# Mutating a nanobody against an FHA domain

The target is an FHA domain-containing protein from an Acidobacteriota bacterium.

Target sequence: MWLLKVKVGLISDITTTTPVTFRVMTGVMKTIGRAPTADFTLDCTLVSRLHCRLISTNDRLEVEDLDSTNGTFVNGQQVKRKVLTSGDTLLIGQIELTVSEESAS

Starting nanobody (VHH): EVQLVESGGGLVQAGGSLRLSCAASGFTFPIYYSGWYRQAPGKQRVVVASIFSDGTTKYPDSVKGRFTISRDNAKNTVYLQMNSLKPEDTAVYYCAKLTIRGNRVSLHWGQGTQVTVSS

Backbone model:
Amino acid sequence: MWLLKVKVGLISDITTTTPVTFRVMTGVMKTIGRAPTADFTLDCTLVSRLHCRLISTNDRLEVEDLDSTNGTFVNGQQVKRKVLTSGDTLLIGQIELTVSEESAS
Amino acid sequence: EVQLVESGGGLVQAGGSLRLSCAASGFTFPIYYSGWYRQAPGKQRVVVASIFSDGTTKYPDSVKGRFTISRDNAKNTVYLQMNSLKPEDTAVYYCAKLTIRGNRVSLHWGQGTQVTVSS
Repeated sequence: MWLLKVKVGLISDITTTTPVTFRVMTGVMKTIGRAPTADFTLDCTLVSRLHCRLISTNDRLEVEDLDSTNGTFVNGQQVKRKVLTSGDTLLIGQIELTVSEESAS
Repeated sequence: EVQLVESGGGLVQAGGSLRLSCAASGFTFPIYYSGWYRQAPGKQRVVVASIFSDGTTKYPDSVKGRFTISRDNAKNTVYLQMNSLKPEDTAVYYCAKLTIRGNRVSLHWGQGTQVTVSS
């Protein structure tokens, strides 16, 4: 299972957490965007209605930009499609998401 | 309808102090994050103070020790106390609040209040 934790404010503080966690189970695809129909809704400026999607297959997670106006950034680099790993930072508009993989217990 | 109204900006001499207020109304869900941001002419909007739902506060080094964020939950108001002001602190200051409903994250902004620090 993959977790994306929403972070706002100071980016460098790894102890900063928000209570908001988006969960992505293996074998699913989730959209991220400003539109209410997105699976994960980021209702803020600079986010396209359908901005990007997360694709979880086997033990990997990928992000794909859906021709967003402002782009999708992984660790500061704009990407079209990229495999995400634990500790990666995903930036969509003004919202930063920290990626982690969590084992089932 | 969600509204954020900043107040308390103005002109102040270097070394002076100002206290900004952000009055919130229309929120029907818990506020998980409040922050103060500033934008100087020709520059990007950047955070200067953060307060999270658990009371944790964070500041960038440029204002640490001079700026203090606080809140009064009874008045639905967040404050920014700014001491030892410098001309470099001149900017429009914005309040932001983050709310969450299920898988929906909403970031709300106020209209901004001008702070001008003269040398």

Numbering runs sequentially along each chain, with no antibody scheme. All structures and outcomes here are computed, and none has been tested experimentally.

At the start, the binder's CDR3 lies along a target strand, where binder Asn103, Val105 and Leu107 make backbone hydrogen bonds with target Thr41 and Asp43. Other binder side chains meet target loop residues, including Val8, Pro19 and Val20. Each round mutates the parent, meaning the best design so far, and is compared with it.

## CDR2, CDR1 and CDR3 position 101

Round 1 tests K58Y in CDR2, where Lys58 only grazes target Thr16. The variant shows a large loss of predicted affinity. No reliable binding pose emerges, which so faint an original contact does not explain.

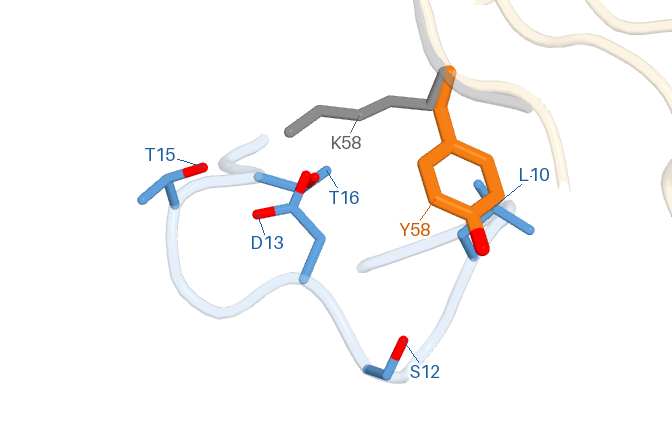
K58Y overlaid on the parent's pose, with the old side chain in gray, the new one in orange, and target Leu10, Ser12, Asp13, Thr15 and Thr16 in blue. Each close-up shows one of several predicted models, with close polar atoms joined by dashes; a bond that most other predictions lack is treated as absent in the text.

Round 2 tests R101G in CDR3, where Arg101 has no lasting contact with the target. According to the prediction, the mutation makes the binder better at holding the target, and the variant becomes the parent. Gly101 makes no steady contact either, so contacts do not explain the gain. Glycine may let the loop bend more easily.

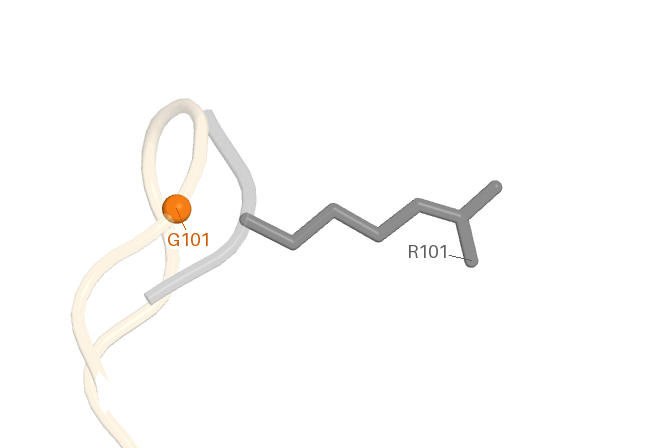
R101G, with no target residue near enough to draw.

Round 3 tests Y32R in CDR1. Tyr32 hydrogen-bonds to the backbone of target Thr17 and rests against target Thr18 and Pro19. Computationally, this binder binds far less favorably than the parent. The pose shifts, and Arg32 only brushes target Pro19, while binder Val105 gains contact with target Val20. An aromatic ring probably suits the proline surface better than a flexible, charged chain.

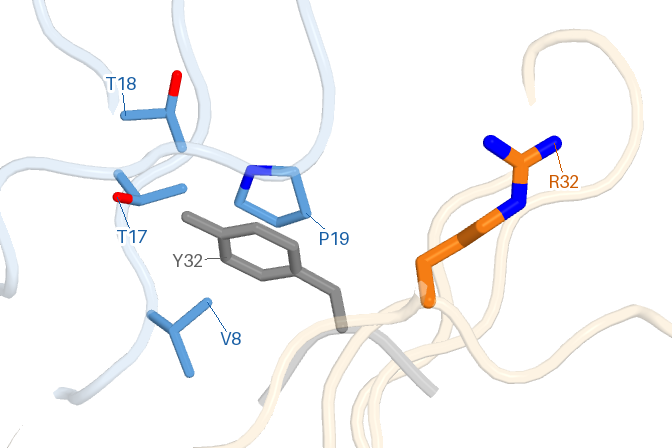
Y32R with target Val8, Thr17, Thr18 and Pro19.

## The CDR3 strand and the CDR2 edge

Round 4 combines G102W and S106G in CDR3. Gly102 grazes target Thr21, while Ser106 lies against target Asp43 and hydrogen-bonds to it. Predicted affinity rises, and both mutations carry forward.

Trp102 has no steady target contact, and Gly106 hardly meets target Asp43. In a shifted pose, binder Val47 gains target Ile14, binder Val105 trades target Phe22 for Val20, and binder Tyr33 leaves target Val8 and Gly9. The benefit may come from this reseating, but neither mutation can be credited alone.

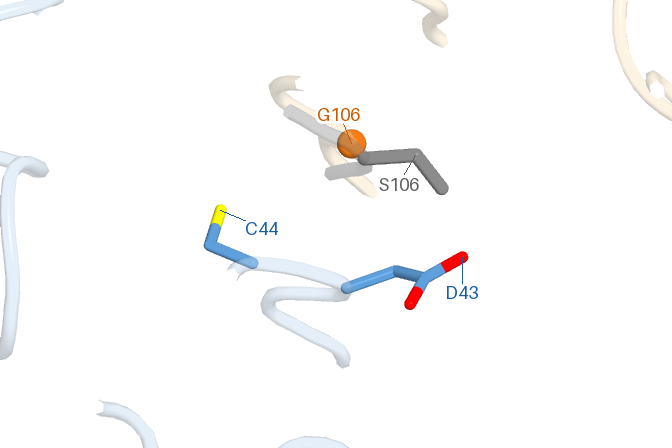
S106G with target Asp43 and Cys44.

Round 5 combines N103Y and V105K. Besides their backbone bonds, Asn103 contacts target Phe22 and Phe40, and Val105 contacts target Val6 and Val20. The pair is predicted to make the binder much worse at holding the target. The complex cannot be placed with confidence. Putting lysine's charge among hydrophobic side chains is a likely cost, and the bulky tyrosine may add to it.

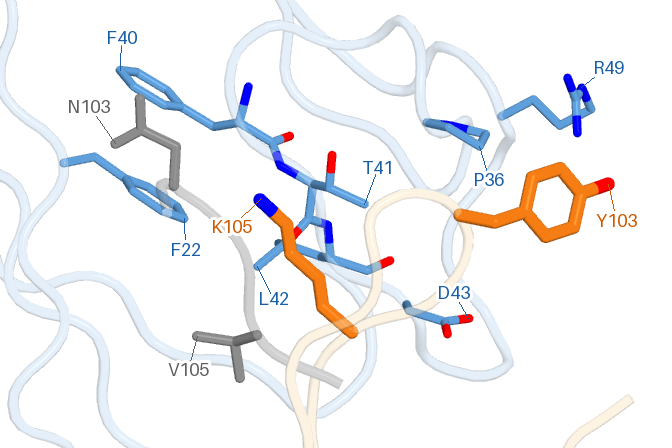
V105K and N103Y overlaid on the parent's pose, with target residues including Phe22, Phe40, Thr41, Leu42 and Asp43.

Round 6 tests Y59L in CDR2, where Tyr59 makes no consistent target contact. Computationally, the variant binds comparably to the parent, which is kept. Leu59 is equally uninvolved, so this side chain probably matters little to the interface.

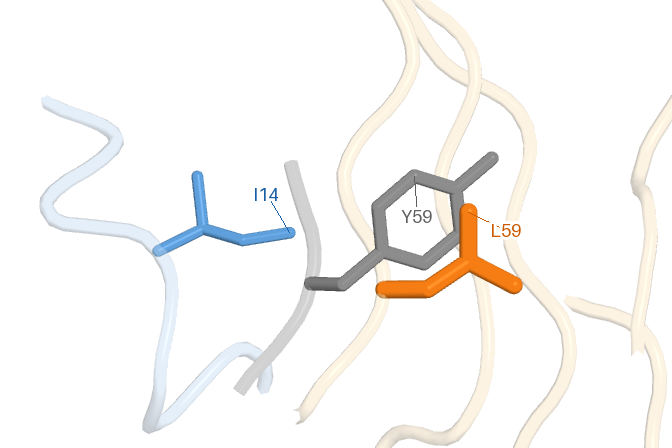
Y59L with target Ile14.

Round 7 tests N103F alone, replacing the asparagine that sits against target Phe22 and Phe40. The result is a loss of predicted affinity. Phe103 keeps target Phe40 and the backbone bond to Thr41 but loses Phe22, and binder Leu107 leaves target Cys44. Despite the aromatic neighbors, the compact asparagine seems to fit better than another ring.

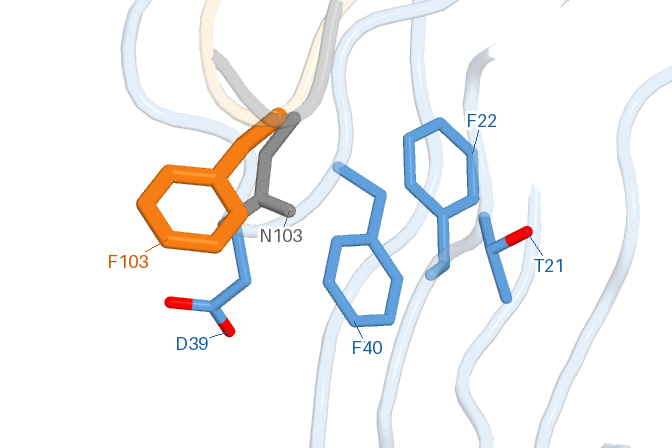
N103F with target Thr21, Phe22, Asp39 and Phe40.

Round 8 pairs S50V in CDR2 with G106Y. Ser50 lightly touches target Ile14, as Gly106 does target Asp43. According to the prediction, the binder holds the target far less well. It has no dependable pose. Tyrosine may crowd the paired strands, although the valine's effect is not separated.

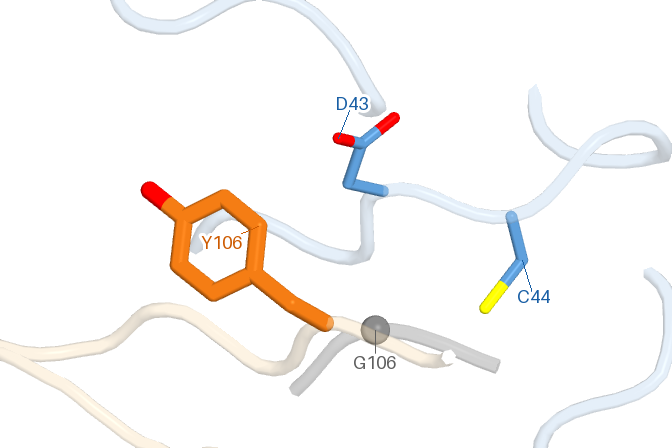
G106Y with target Asp43 and Cys44.

## Around target Thr16 and Asp43

Round 9 pairs Y33H in CDR1 with D54S in CDR2. Tyr33 leans on target Thr16, and Asp54 has no stable target contact. Modelled binding compares favorably with the parent's, and both mutations are kept. His33 still meets target Thr16, Ser54 remains uninvolved, and binder Leu107 loses target Cys44. These contacts reveal neither the cause of the gain nor the mutation responsible.

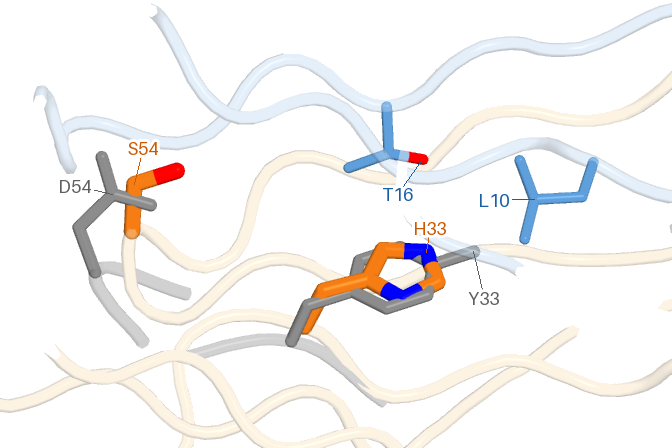
Y33H and D54S with target Leu10 and Thr16.

Round 10 combines H33Y and G106R. His33 contacts target Thr16, and Gly106 skims target Asp43. Predicted affinity falls sharply. No convincing pose is found. Since earlier parents dock with Tyr33, Arg106 is the likelier cause, even though an acidic target residue lies next to it.

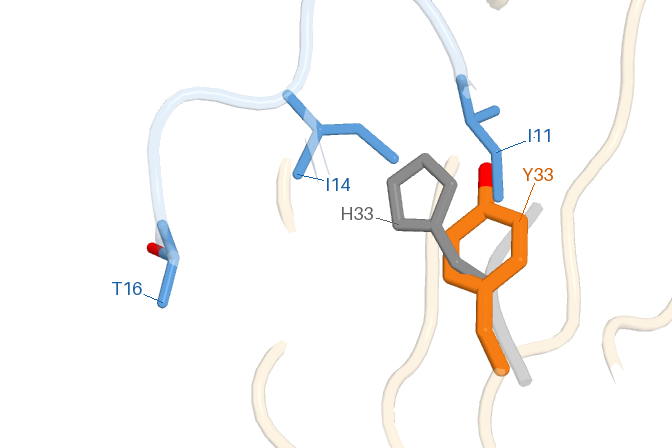
H33Y with target Ile11, Ile14 and Thr16.

Round 11 pairs G106R with L107F. Beside Gly106 and its faint contact, Leu107 makes a backbone bond with target Asp43 and rests on target Gln94. The prediction makes this binder much worse at holding the target. Its placement is again uncertain. Arg106 is shared with the previous round, which suggests limited room there, though Phe107 may contribute.

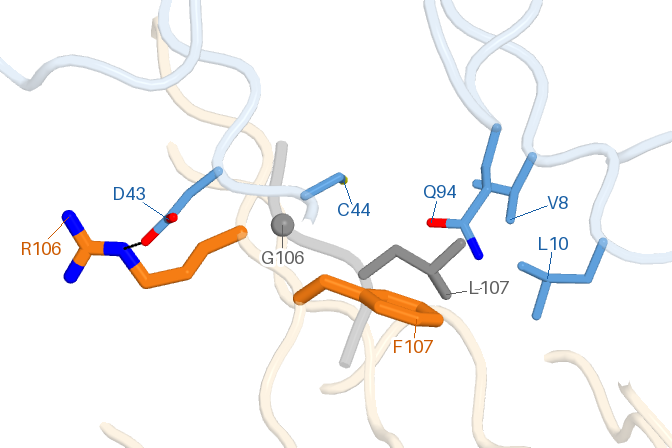
L107F and G106R with target Val8, Leu10, Asp43, Cys44 and Gln94.

Round 12 combines R104Q and G106H. Arg104 lies against target Thr41 and forms a salt bridge with target Asp43, the residue Gly106 grazes. Computationally, the variant binds far less favorably than the parent.

Gln104 keeps target Thr41 but has no charge for the salt bridge. His106 contacts and hydrogen-bonds to target Asp43, yet the pose shifts, and target Gln94 loses both its contact with binder Leu107 and its hydrogen bond with binder Trp109. The new bond apparently cannot offset these losses.

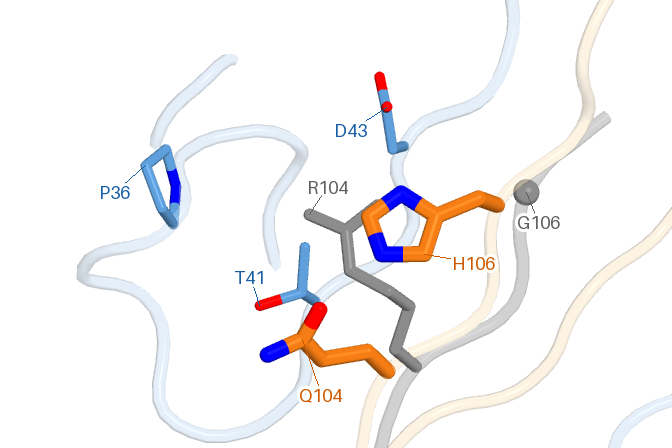
R104Q and G106H with target Pro36, Thr41 and Asp43.

## Side chains on and around the paired strands

Round 13 pairs F52Q in CDR2 with L107T. Phe52 brushes target Thr16, while Leu107 engages target Asp43 and Gln94. The variant shows a large loss of predicted affinity.

Thr107 keeps the backbone bond but loses target Gln94, and Gln52 only skims target Ile14 and Thr15. The pose moves: binder Tyr37, Val47 and Ser50 gain target Leu10, Asp13 and Ile14, respectively, while CDR1 loses its packing against target Thr16, Thr18 and Pro19. Those CDR1 contacts may be worth more than their replacements.

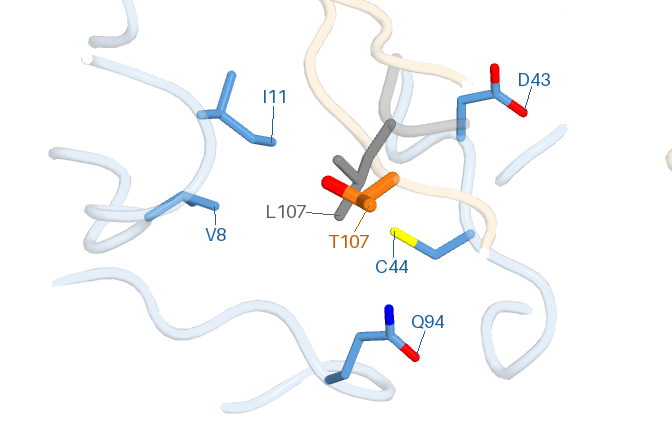
L107T with target Val8, Ile11, Asp43, Cys44 and Gln94.

Round 14 combines Y32T and N103G. Tyr32 covers target Thr17 to Pro19, and Asn103 meets target Phe22 and Phe40. According to the prediction, the binder's hold becomes much weaker.

Thr32 has no steady contact, and Gly103 retains only its backbone bond. In the shifted pose, binder Leu98, Ile100 and Leu107 lose target Thr18, Pro19 and Gln94, respectively. New contacts with target Leu10, Ile11 and the Asp43 backbone do not appear to compensate. Shrinking both side chains probably removes packing that positions the binder.

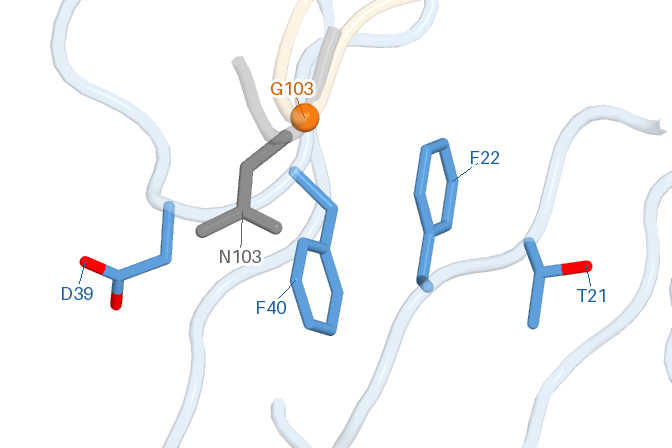
N103G with target Thr21, Phe22, Asp39 and Phe40.

Round 15 combines V105Q and G106N. Val105 sits against target Val6 and Val20, and Gly106 just reaches target Asp43. Computed binding is far less favorable than the parent's. No trustworthy pose results. As in round 5, a longer, polar side chain at 105 seems ill suited to the hydrophobic patch, though Asn106 could also interfere.

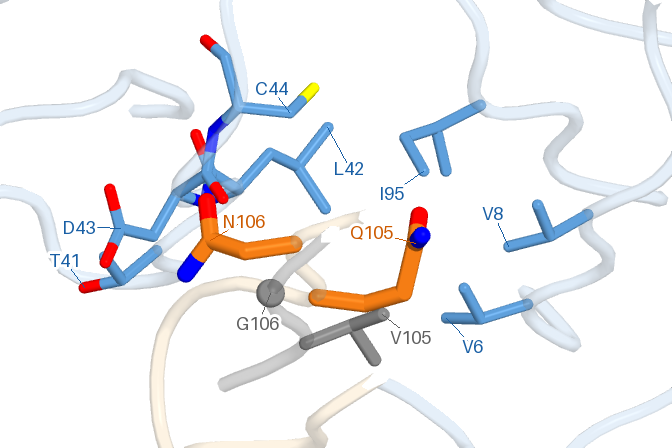
V105Q and G106N overlaid on the parent's pose, with target residues including Val6, Thr41, Leu42 and Asp43.

Round 16 combines I100M and L107I. Ile100 contacts target Pro19 and Val20, and the Leu107 side chain contacts target Gln94. Predicted affinity drops. Met100 keeps the same partners, Ile107 keeps its backbone bond but trades target Gln94 for Cys44, and binder Asn103 loses target Phe22. Both mutations preserve hydrophobic character, so shape probably matters too.

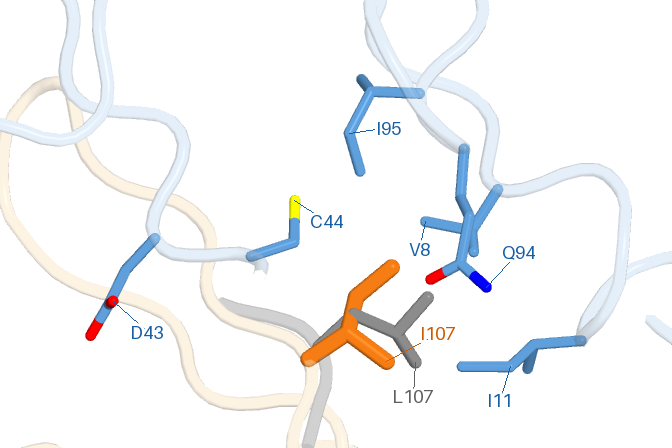
L107I with target Val8, Ile11, Asp43, Cys44, Gln94 and Ile95.

Round 17 combines N103G and L107Y, replacing the side chains that meet target Phe22 and Phe40 at one end of the strand and target Gln94 at the other. The binder is predicted to hold the target far less well. Its pose is unresolved. Lost packing at 103, extra bulk at 107, or both may unsettle the pairing.

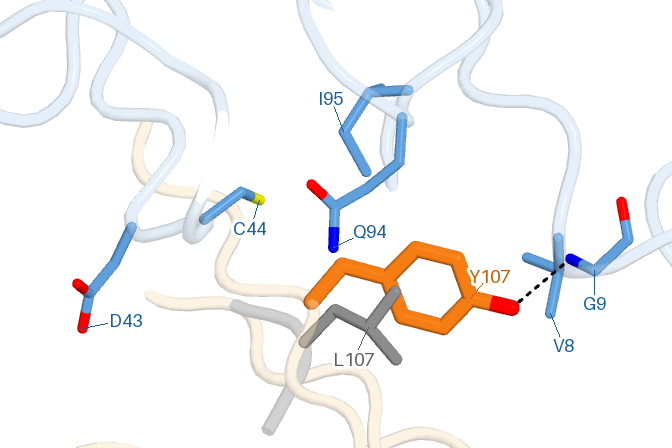
L107Y with target Val8, Gly9, Asp43, Cys44, Gln94 and Ile95.

Round 18 combines R104N and L107R. Arg104 supplies the salt bridge to target Asp43, while Leu107 bonds to that residue's backbone and touches target Gln94. Computationally, the variant binds much less favorably than the parent. It cannot be docked reliably. Asparagine cannot form the salt bridge, and arginine may fit poorly in leucine's place, but the effects are not separated.

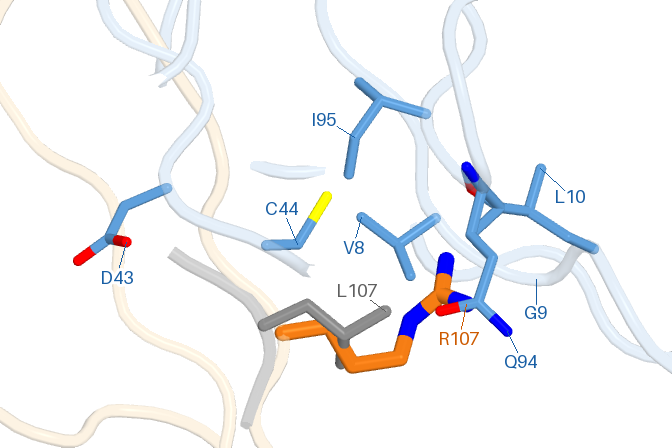
L107R overlaid on the parent's pose, with target residues including Val8, Asp43, Cys44, Gln94 and Ile95.

## The whole interface

The best design is the round 9 variant, carrying Y33H, D54S, R101G, G102W and S106G. Its predicted binding is far better than the starting design's, and its interface is modelled with confidence.

Final sequence: EVQLVESGGGLVQAGGSLRLSCAASGFTFPIYHSGWYRQAPGKQRVVVASIFSSGTTKYPDSVKGRFTISRDNAKNTVYLQMNSLKPEDTAVYYCAKLTIGWNRVGLHWGQGTQVTVSS

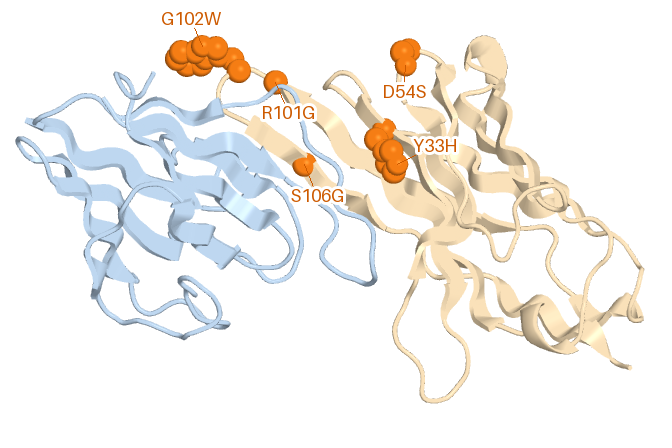
The final complex, with the target in pale blue, the binder in pale orange, and side chains that differ from the start as orange spheres.

The predictions favor a CDR3 whose backbone pairs with target Thr41 and Asp43 through binder positions 103, 105 and 107. Along it, they favor a compact Asn103 against target Phe22 and Phe40, a positive Arg104 for target Asp43, a small hydrophobic Val105 against target Val6 and Val20, and Leu107 against target Gln94, which binder Trp109 also hydrogen-bonds.

Beside this strand, the favored design sets aromatic Tyr32 over target Thr17 to Pro19 and His33 against target Thr16. Aliphatic side chains complete the surface: Val47 on target Ile14, Leu98 on target Val8 and Thr18, and Ile100 on target Pro19 and Val20. Glycine is favored at binder positions 101 and 106 despite making little or no contact.

In the binder, the predictions argue against arginine at 32, tyrosine at 58 and phenylalanine at 103, each tested alone. With less certainty, because the mutations come in pairs, they also argue against shrinking 32 or 103, removing the charge at 104, making 105 polar, placing anything larger than serine at 106, and replacing Leu107.